Engineer: A phenylalanine on a helix is the landmark of this site, on a thioredoxin-like fold domain-containing protein from Candidatus Desantisbacteria.

The target sequence, possibly a single domain, is: MVVKIFGKDSCDVCKSMQEKFKIFLEHWNIAGRVEVKYHSIDTVDGLAEAALQDATNVPAIIIEKGGQELIRWQGRAVESKEFKPHFESLIKEGSLNLNK

The starting binder, a nanobody, is: EVQLVESGGGLVQPGGSLRLSCAASGFLFSLWYMSWVRQAPGKGLEWVATINLDGSSTDYVDSVKGRFTISRDNAKKSLYLQMNSLRAEDTAVYYCAREVDPGLFFDYRGQGTLVTVSS

Predicted complex (target, then binder):
């Protein structure tokens, strides 16, 4: 699974969302199975990706699985209650102490 | 670096009131659920109250409902606990805590402030 976070260098909320996701994925013991990608729209590549995804209203967060968008949020911070449900199957697998 | 600094503890008589404060720094305070937890002398840590990002939703342990009020001021990066109708069983060190998994897990807490309720 991939979490795409779109932000800009002057956006403290955007950077805080990146940190927040990383902390929750580590707490849930799934950080090795979920990739977090941060794209700054202040860079050429980041702006191009944001334009491709229609994600220029930062902070924008997109959760993808197998290249397919599951959900997105734009223009606001996201609470753990809103994003935790999308990871619950991975969290349950991690809690079984299985080799990855 | 995340810092949480509690203040406002002291000695108070049963039935009295205190207001605890917590000053937060080193993180974007308005993006985090915050909690008060407490530890009575010789006992384990007890969750007291939780508040969401904008303060629109609060939750309390049953023993303090109707007596304690959690609040926050995001502009001042501050968390508060108004404690009314204090009882001897409220005697504890009170900690301000940042929640990772609301109601379940905290990653940071302060040094605490002591509240003693005694006649």
């Amino acid at each position: 699974m991939v979490v795409k976070i779109f932000g800009k260098d002057s956006c403290d909320v955007c950077k805080s969302m990146q940190e927040k996701f990383k902390i929750f994925l580590e707490h849930w013991n799934i950080a090795g199975r979920v990739e977090v990608k941060y794209h700054s729209i202040d860079t050429v590549d980041g702006l191009a990706e944001a334009a491709l995804q229609d994600a220029t209203n930062v902070p924008a967060i997109i959760i993808e699985k197998g290249g397919q968008e599951l959900i997105r949020w734009q223009g606001r911070a996201v609470e753990s209650k809103e994003f935790k449900p999308h990871f619950e199957s991975l969290i349950k697998e991690g809690s079984l102490n299985l080799n990855k | 670096e995340v810092q949480l600094v509690e203040s406002g503890g002291g000695l108070v008589q049963p039935g009295g009131s205190l207001r605890l404060s917590c000053a937060a720094s080193g993180f974007l305070f308005s993006l985090w659920y915050m909690s008060w937890v407490r530890q009575a002398p010789g006992k384990g840590l007890e969750w007291v109250a939780t508040i969401n990002l904008d303060g629109s939703s609060t939750d309390y342990v049953d023993s303090v409902k109707g007596r304690f009020t959690i609040s926050r001021d995001n502009a001042k990066k501050s968390l508060y606990l108004q404690m009314n109708s204090l009882r001897a069983e409220d005697t504890a060190v009170y900690y301000c805590a940042r929640e990772v998994d609301p109601g379940l897990f905290f990653d940071y807490r302060g040094q605490g402030t002591l509240v003693t309720v005694s006649s």

Analyst: All structures and shifts in binding here come from computation, not measurement. Numbering is sequential along each chain, with no antibody scheme.

Engineer: What does L104W do in the binder's CDR3 loop?

Analyst: It is predicted to be tolerated, without gain, so the start remains the working design. Neither version has a reliable placement on the target.

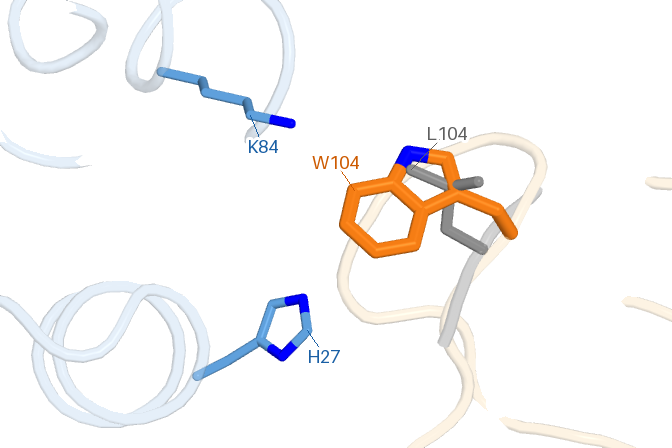
L104W is shown with target His27 and Lys84, with the old side chain gray, the new one orange and target residues blue. Each close-up shows one of several predicted models, with close polar atoms joined by dashes; the text goes by what most predictions agree on, which may be fewer bonds.

Engineer: And L53K, in CDR2?

Analyst: Predicted affinity falls, and leucine stays. Lysine adds a positive charge, but both placements are too uncertain to show what it meets.

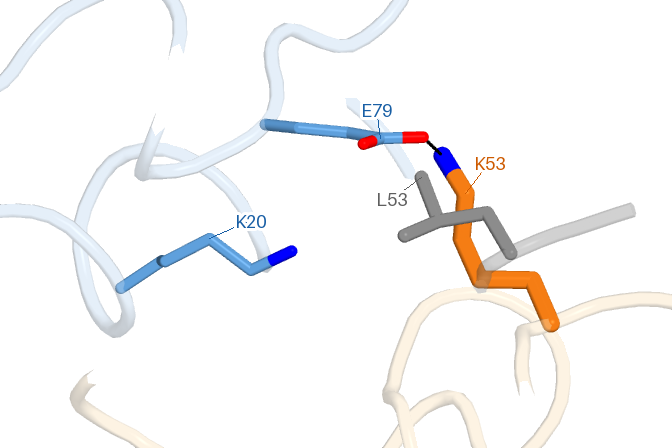
L53K is shown with target Lys20 and Glu79.

Engineer: What about D101V, in CDR3?

Analyst: Trading the acid for a hydrophobic side chain is computed to be unfavorable and is dropped. No dependable contacts explain it.

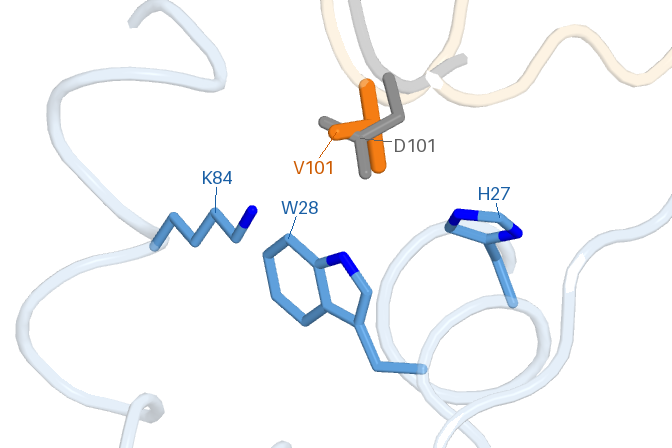
D101V is shown with target His27, Trp28 and Lys84.

Engineer: How does L53R fare with V100A in CDR3?

Analyst: The pair is predicted to bind worse and is set aside. Docking remains uncertain, and the two effects cannot be separated.

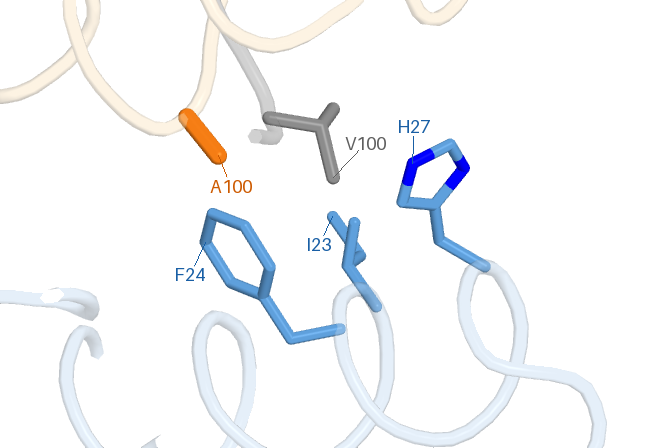
V100A is shown with target Ile23, Phe24 and His27.

Engineer: And L28Q, in CDR1?

Analyst: Predicted affinity is about level, so leucine stays. Neither it nor the polar glutamine gives a settled pose.

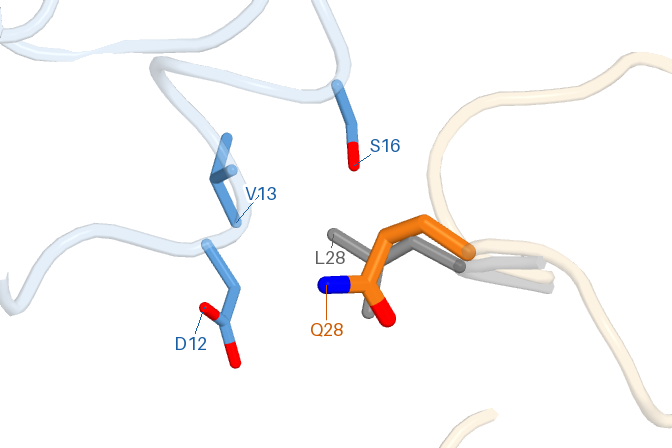
L28Q is shown with target Asp12, Val13 and Ser16.

Engineer: This round combines S30R and L31I in CDR1 with L104D. What happens?

Analyst: Predicted affinity rises, making this the working design, and a credible pose appears. Binder Arg30 forms a salt bridge with target Asp12. Binder Ile31 rests against target Val13, Ser16, Lys20 and Ala77, with a backbone hydrogen bond to Lys20. Binder Asp104 has no consistent partner. Charge pairing and close packing plausibly help, though this round isolates no edit.

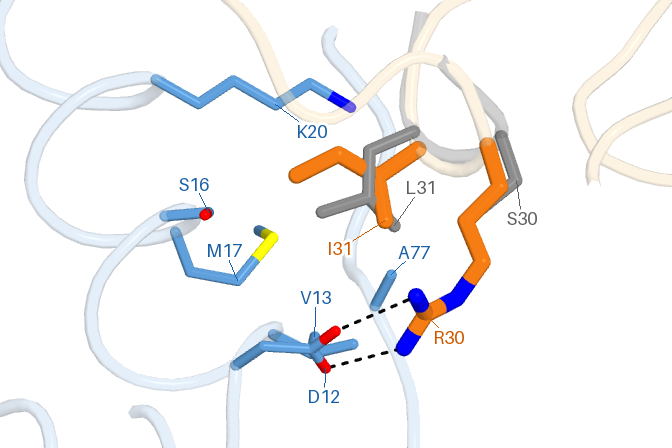
L31I and S30R are shown with target Asp12, Val13, Ser16, Lys20 and Ala77.

Engineer: What about I31H with D104Y?

Analyst: They are predicted to be damaging and are discarded. The pose becomes uncertain. Polar histidine may suit the isoleucine's niche poorly, but the tyrosine could also be responsible.

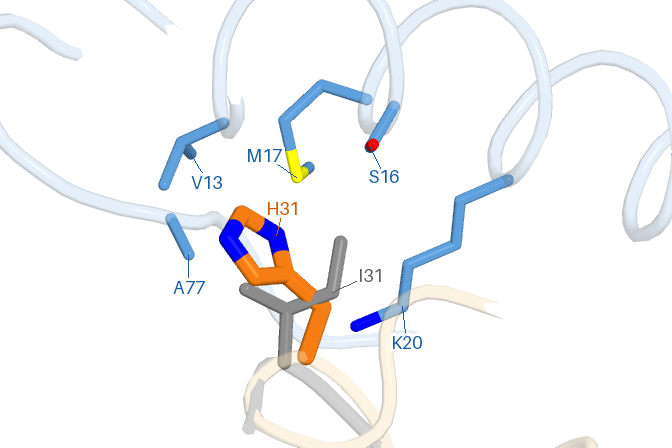
I31H is laid onto the earlier design's pose, with target Val13, Ser16, Lys20 and Ala77.

Engineer: And E99A, in CDR3?

Analyst: It is computed to be favorable and is kept. Neither residue steadily touches the target, and binder Asp101 loses its packing against target Lys84, so the contacts do not explain the gain.

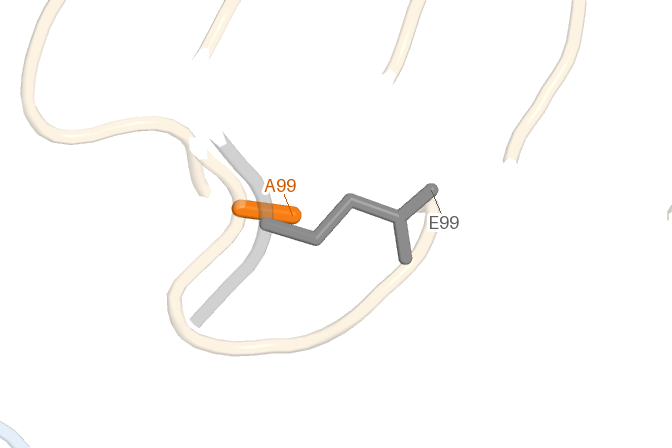
E99A is shown with no target residue close enough to draw.

Engineer: How do L53Y and V100P fare?

Analyst: Predicted affinity falls, so both are dropped. Binder Leu53 had lain against target Glu79, and binder Val100 against target Ile23, Phe24 and His27. The variant has no clear placement. Proline may distort the loop, or tyrosine may be too bulky.

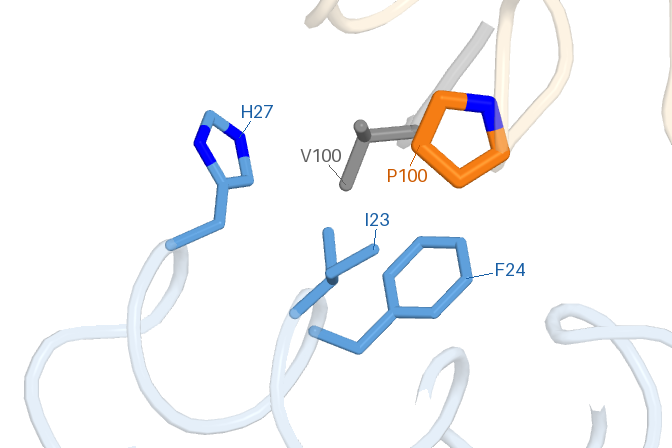
V100P is shown with target Ile23, Phe24 and His27.

Engineer: What does I31L do alone?

Analyst: It is predicted to bind worse, so isoleucine stays. Leucine keeps target Val13 and the backbone bond to Lys20 but loses Ser16 and Ala77, and binder Arg30 loses its salt bridge. The two side chains are isomers, which suggests that the position of the branch matters.

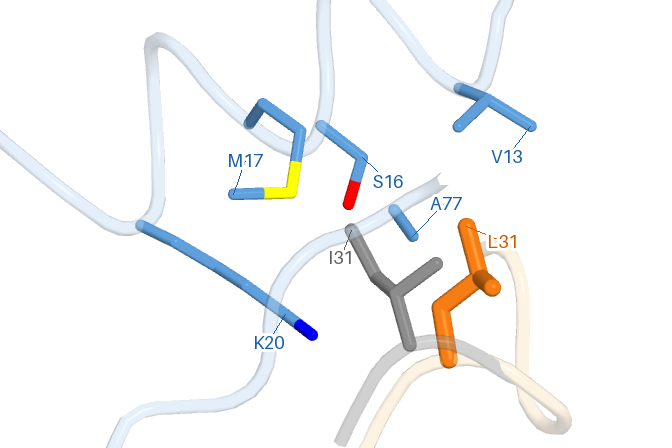
I31L is shown with target Val13, Ser16, Lys20 and Ala77.

Engineer: And D101N?

Analyst: That is computed to be unfavorable and is not kept. Binder Asp101 hydrogen-bonds to target His27 and Trp28, leans on His27 and forms a salt bridge with Lys84. Asparagine, similar in shape but neutral, leaves the pose unresolved, so the charge probably matters.

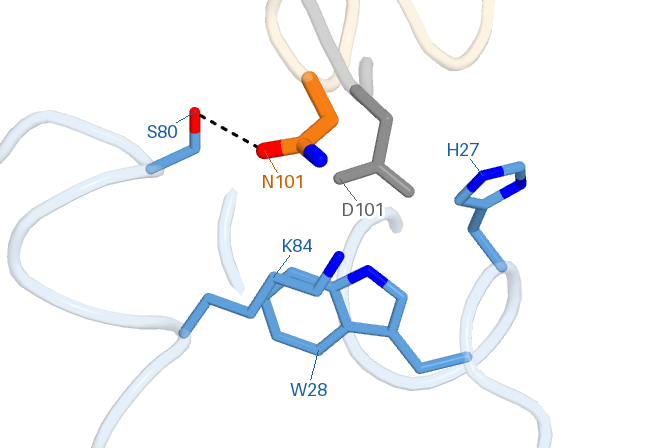
D101N is shown with target His27, Trp28, Ser80 and Lys84.

Engineer: What about L28T, I31R and V100I together?

Analyst: Predicted affinity falls sharply, and none is kept. Binder Leu28 had covered target Asp12, Val13 and Ser16, and the other two positions also supplied packing. Now no pose is trustworthy. Arginine near target Lys20 might be repelled, but any of the edits could contribute.

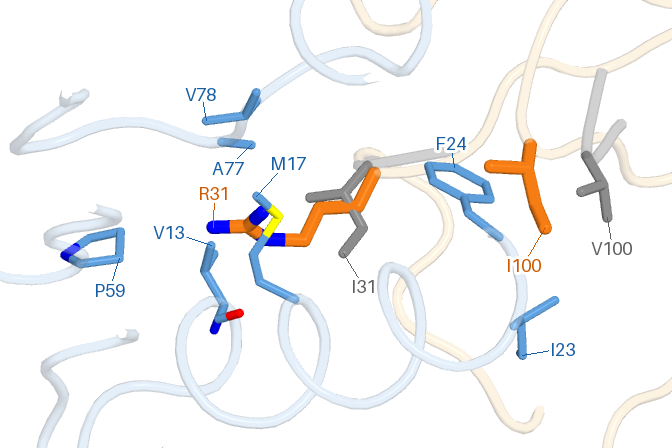
I31R and V100I are laid onto the earlier design's pose, with target Val13, Met17, Ile23 and Phe24.

Engineer: And P102I, in CDR3?

Analyst: It is predicted to be tolerated but no better, so proline stays. Proline only grazes target Ser80, and isoleucine finds no lasting contact. Binder Tyr33 loses its packing against target Glu79, at no evident net cost.

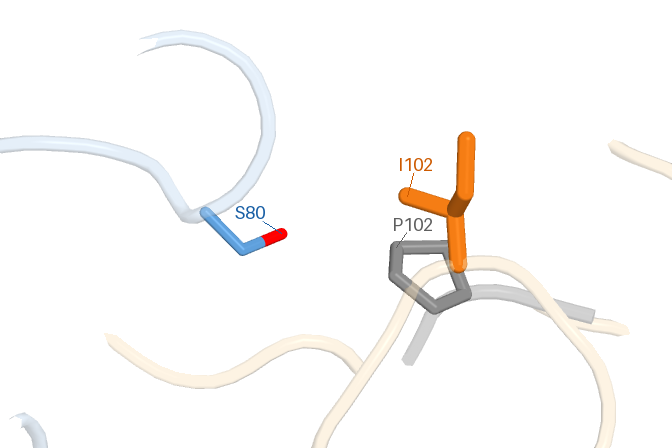
P102I is shown with target Ser80.

Engineer: What does D107G do, further along CDR3?

Analyst: It is predicted to be advantageous and joins the working design. The aspartate only brushed target Ile23, and glycine has no regular contact. Binder Val100 exchanges target Ile23 for Trp28 and gains a backbone hydrogen bond to Ser80, while binder Asp101 packs against target Lys84 again. Binder Ile31 and Phe105 lose target Val13 and His27, respectively. Glycine's flexibility may let the loop resettle.

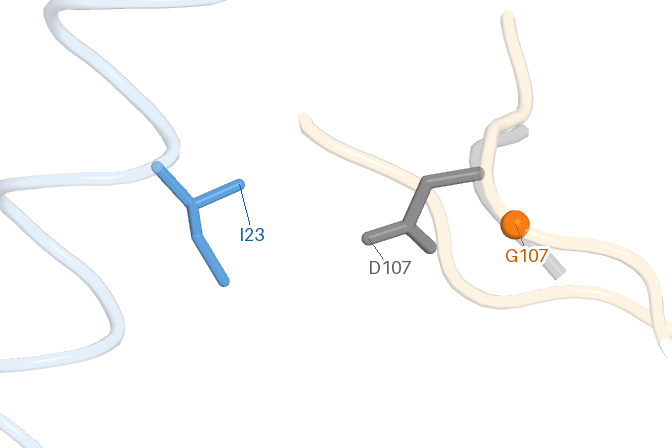
D107G is shown with target Ile23.

Engineer: And Y33A, in CDR1?

Analyst: Predicted affinity rises, and the edit is carried forward. Alanine gives up the tyrosine's packing and hydrogen bond with target Glu79, and binder Asp101 loses its bond to target Trp28. However, binder Asn52 now hydrogen-bonds to that glutamate, and binder Ile31 gains target Val13 and Met17. Removing the ring may let CDR1 sit more snugly.

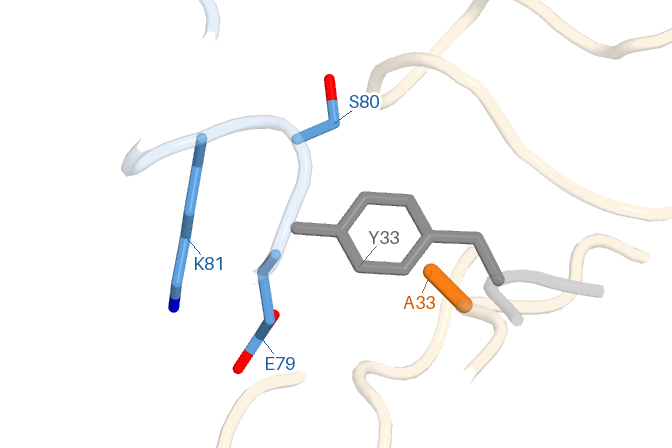
Y33A is shown with target Glu79, Ser80 and Lys81.

Engineer: How does I31L fare on this background?

Analyst: It is predicted to be severely damaging, so isoleucine stays. Leucine holds target Val13, Ser16 and the backbone bond to Lys20 but loses Met17 and Ala77. Binder Leu28 and Arg30 both let go of target Asp12, suggesting that the poorer fit spreads along CDR1.

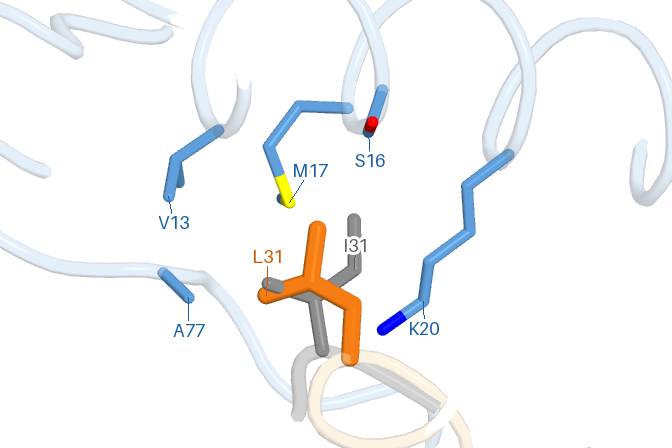
I31L is shown with target Val13, Ser16, Met17, Lys20 and Ala77.

Engineer: And R98V, at the base of CDR3?

Analyst: It is predicted to bind far worse and is dropped. Arginine scarcely reaches target Ile23 and valine makes no stable contact, which hardly explains so large a loss. Arginine may support the loop's shape.

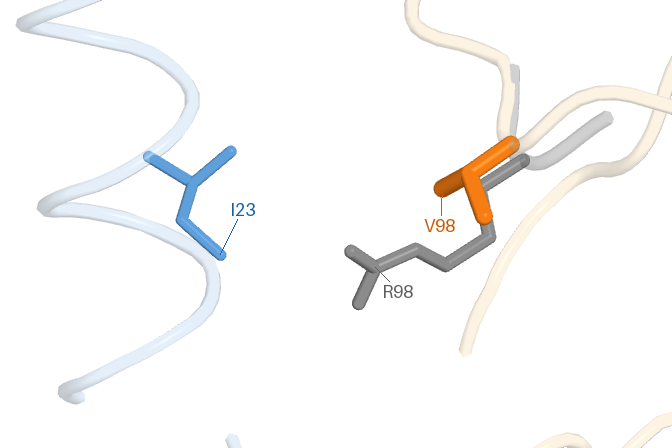
R98V is shown with target Ile23.

Engineer: What about I31F, W32Y and A99E?

Analyst: The set is computed to be strongly unfavorable and is discarded. No reliable pose remains. In CDR1, Trp32 had spanned target Lys20, Ile23 and Phe24. Tyrosine offers less surface, phenylalanine may crowd the isoleucine's niche, and A99E undoes an earlier gain, but their shares are unknown.

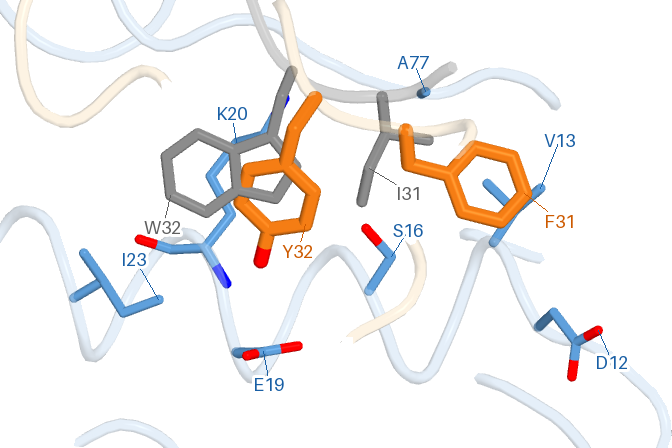
I31F and W32Y are shown with target Val13, Ser16, Lys20, Ile23 and Ala77.

Engineer: And V100A with D101E?

Analyst: The pair is predicted to bind better and is kept. Binder Ala100 retains target Phe24 and the backbone bond to Ser80, giving up His27 and Trp28. Binder Glu101 preserves the salt bridge to target Lys84. Binder Asp104 now lies against target His27, while binder Asn52 loses its bond to target Glu79. A smaller residue beside a longer acid may fit better, though neither is tested alone.

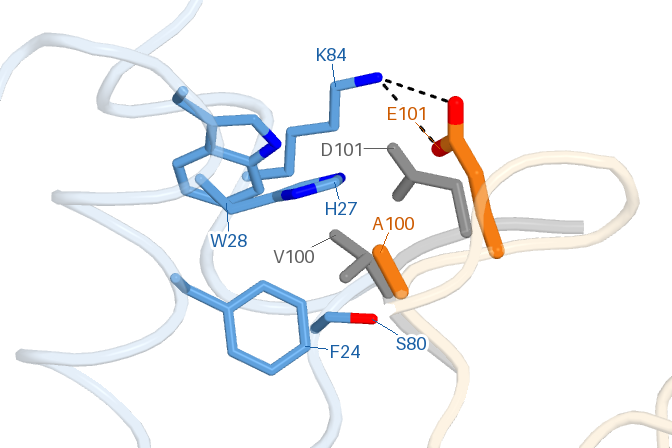
V100A and D101E are shown with target Phe24, His27, Trp28, Ser80 and Lys84.

Engineer: Which design is best overall?

Analyst: This last one, carrying S30R, L31I, Y33A, E99A, V100A, D101E, L104D and D107G. It is predicted to bind far better than the start, with a confidently modelled interface.

Its sequence is: EVQLVESGGGLVQPGGSLRLSCAASGFLFRIWAMSWVRQAPGKGLEWVATINLDGSSTDYVDSVKGRFTISRDNAKKSLYLQMNSLRAEDTAVYYCARAAEPGDFFGYRGQGTLVTVSS

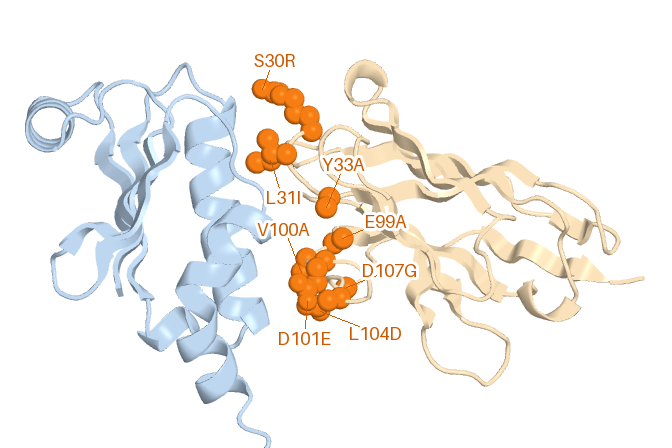
The final complex is shown with the target pale blue, the binder pale orange and side chains that differ from the start as orange spheres.

Engineer: So what does this target want from a binder?

Analyst: The predictions favor hydrophobic packing flanked by complementary charges. In CDR1, that means Leu28 and the beta-branched Ile31 against target Val13 and Ser16, with a positive Arg30 facing target Asp12. Target Phe24 is covered by the binder's aromatic Trp32 and Phe106 and its small Ala100. An acid at binder position 101 pairs with target Lys84, and binder Asp104 hydrogen-bonds to target His27. Binder Leu53 rests on target Glu79, though binder Asp54 puts a like charge nearby, an untested liability.

They also favor small residues at binder positions 33, 99 and 107, and keeping Arg98. They disfavor leucine at 31, a neutral residue at 101 and, on the starting background, lysine at 53. Histidine, arginine and phenylalanine at 31 look risky too, although each appears only alongside other edits.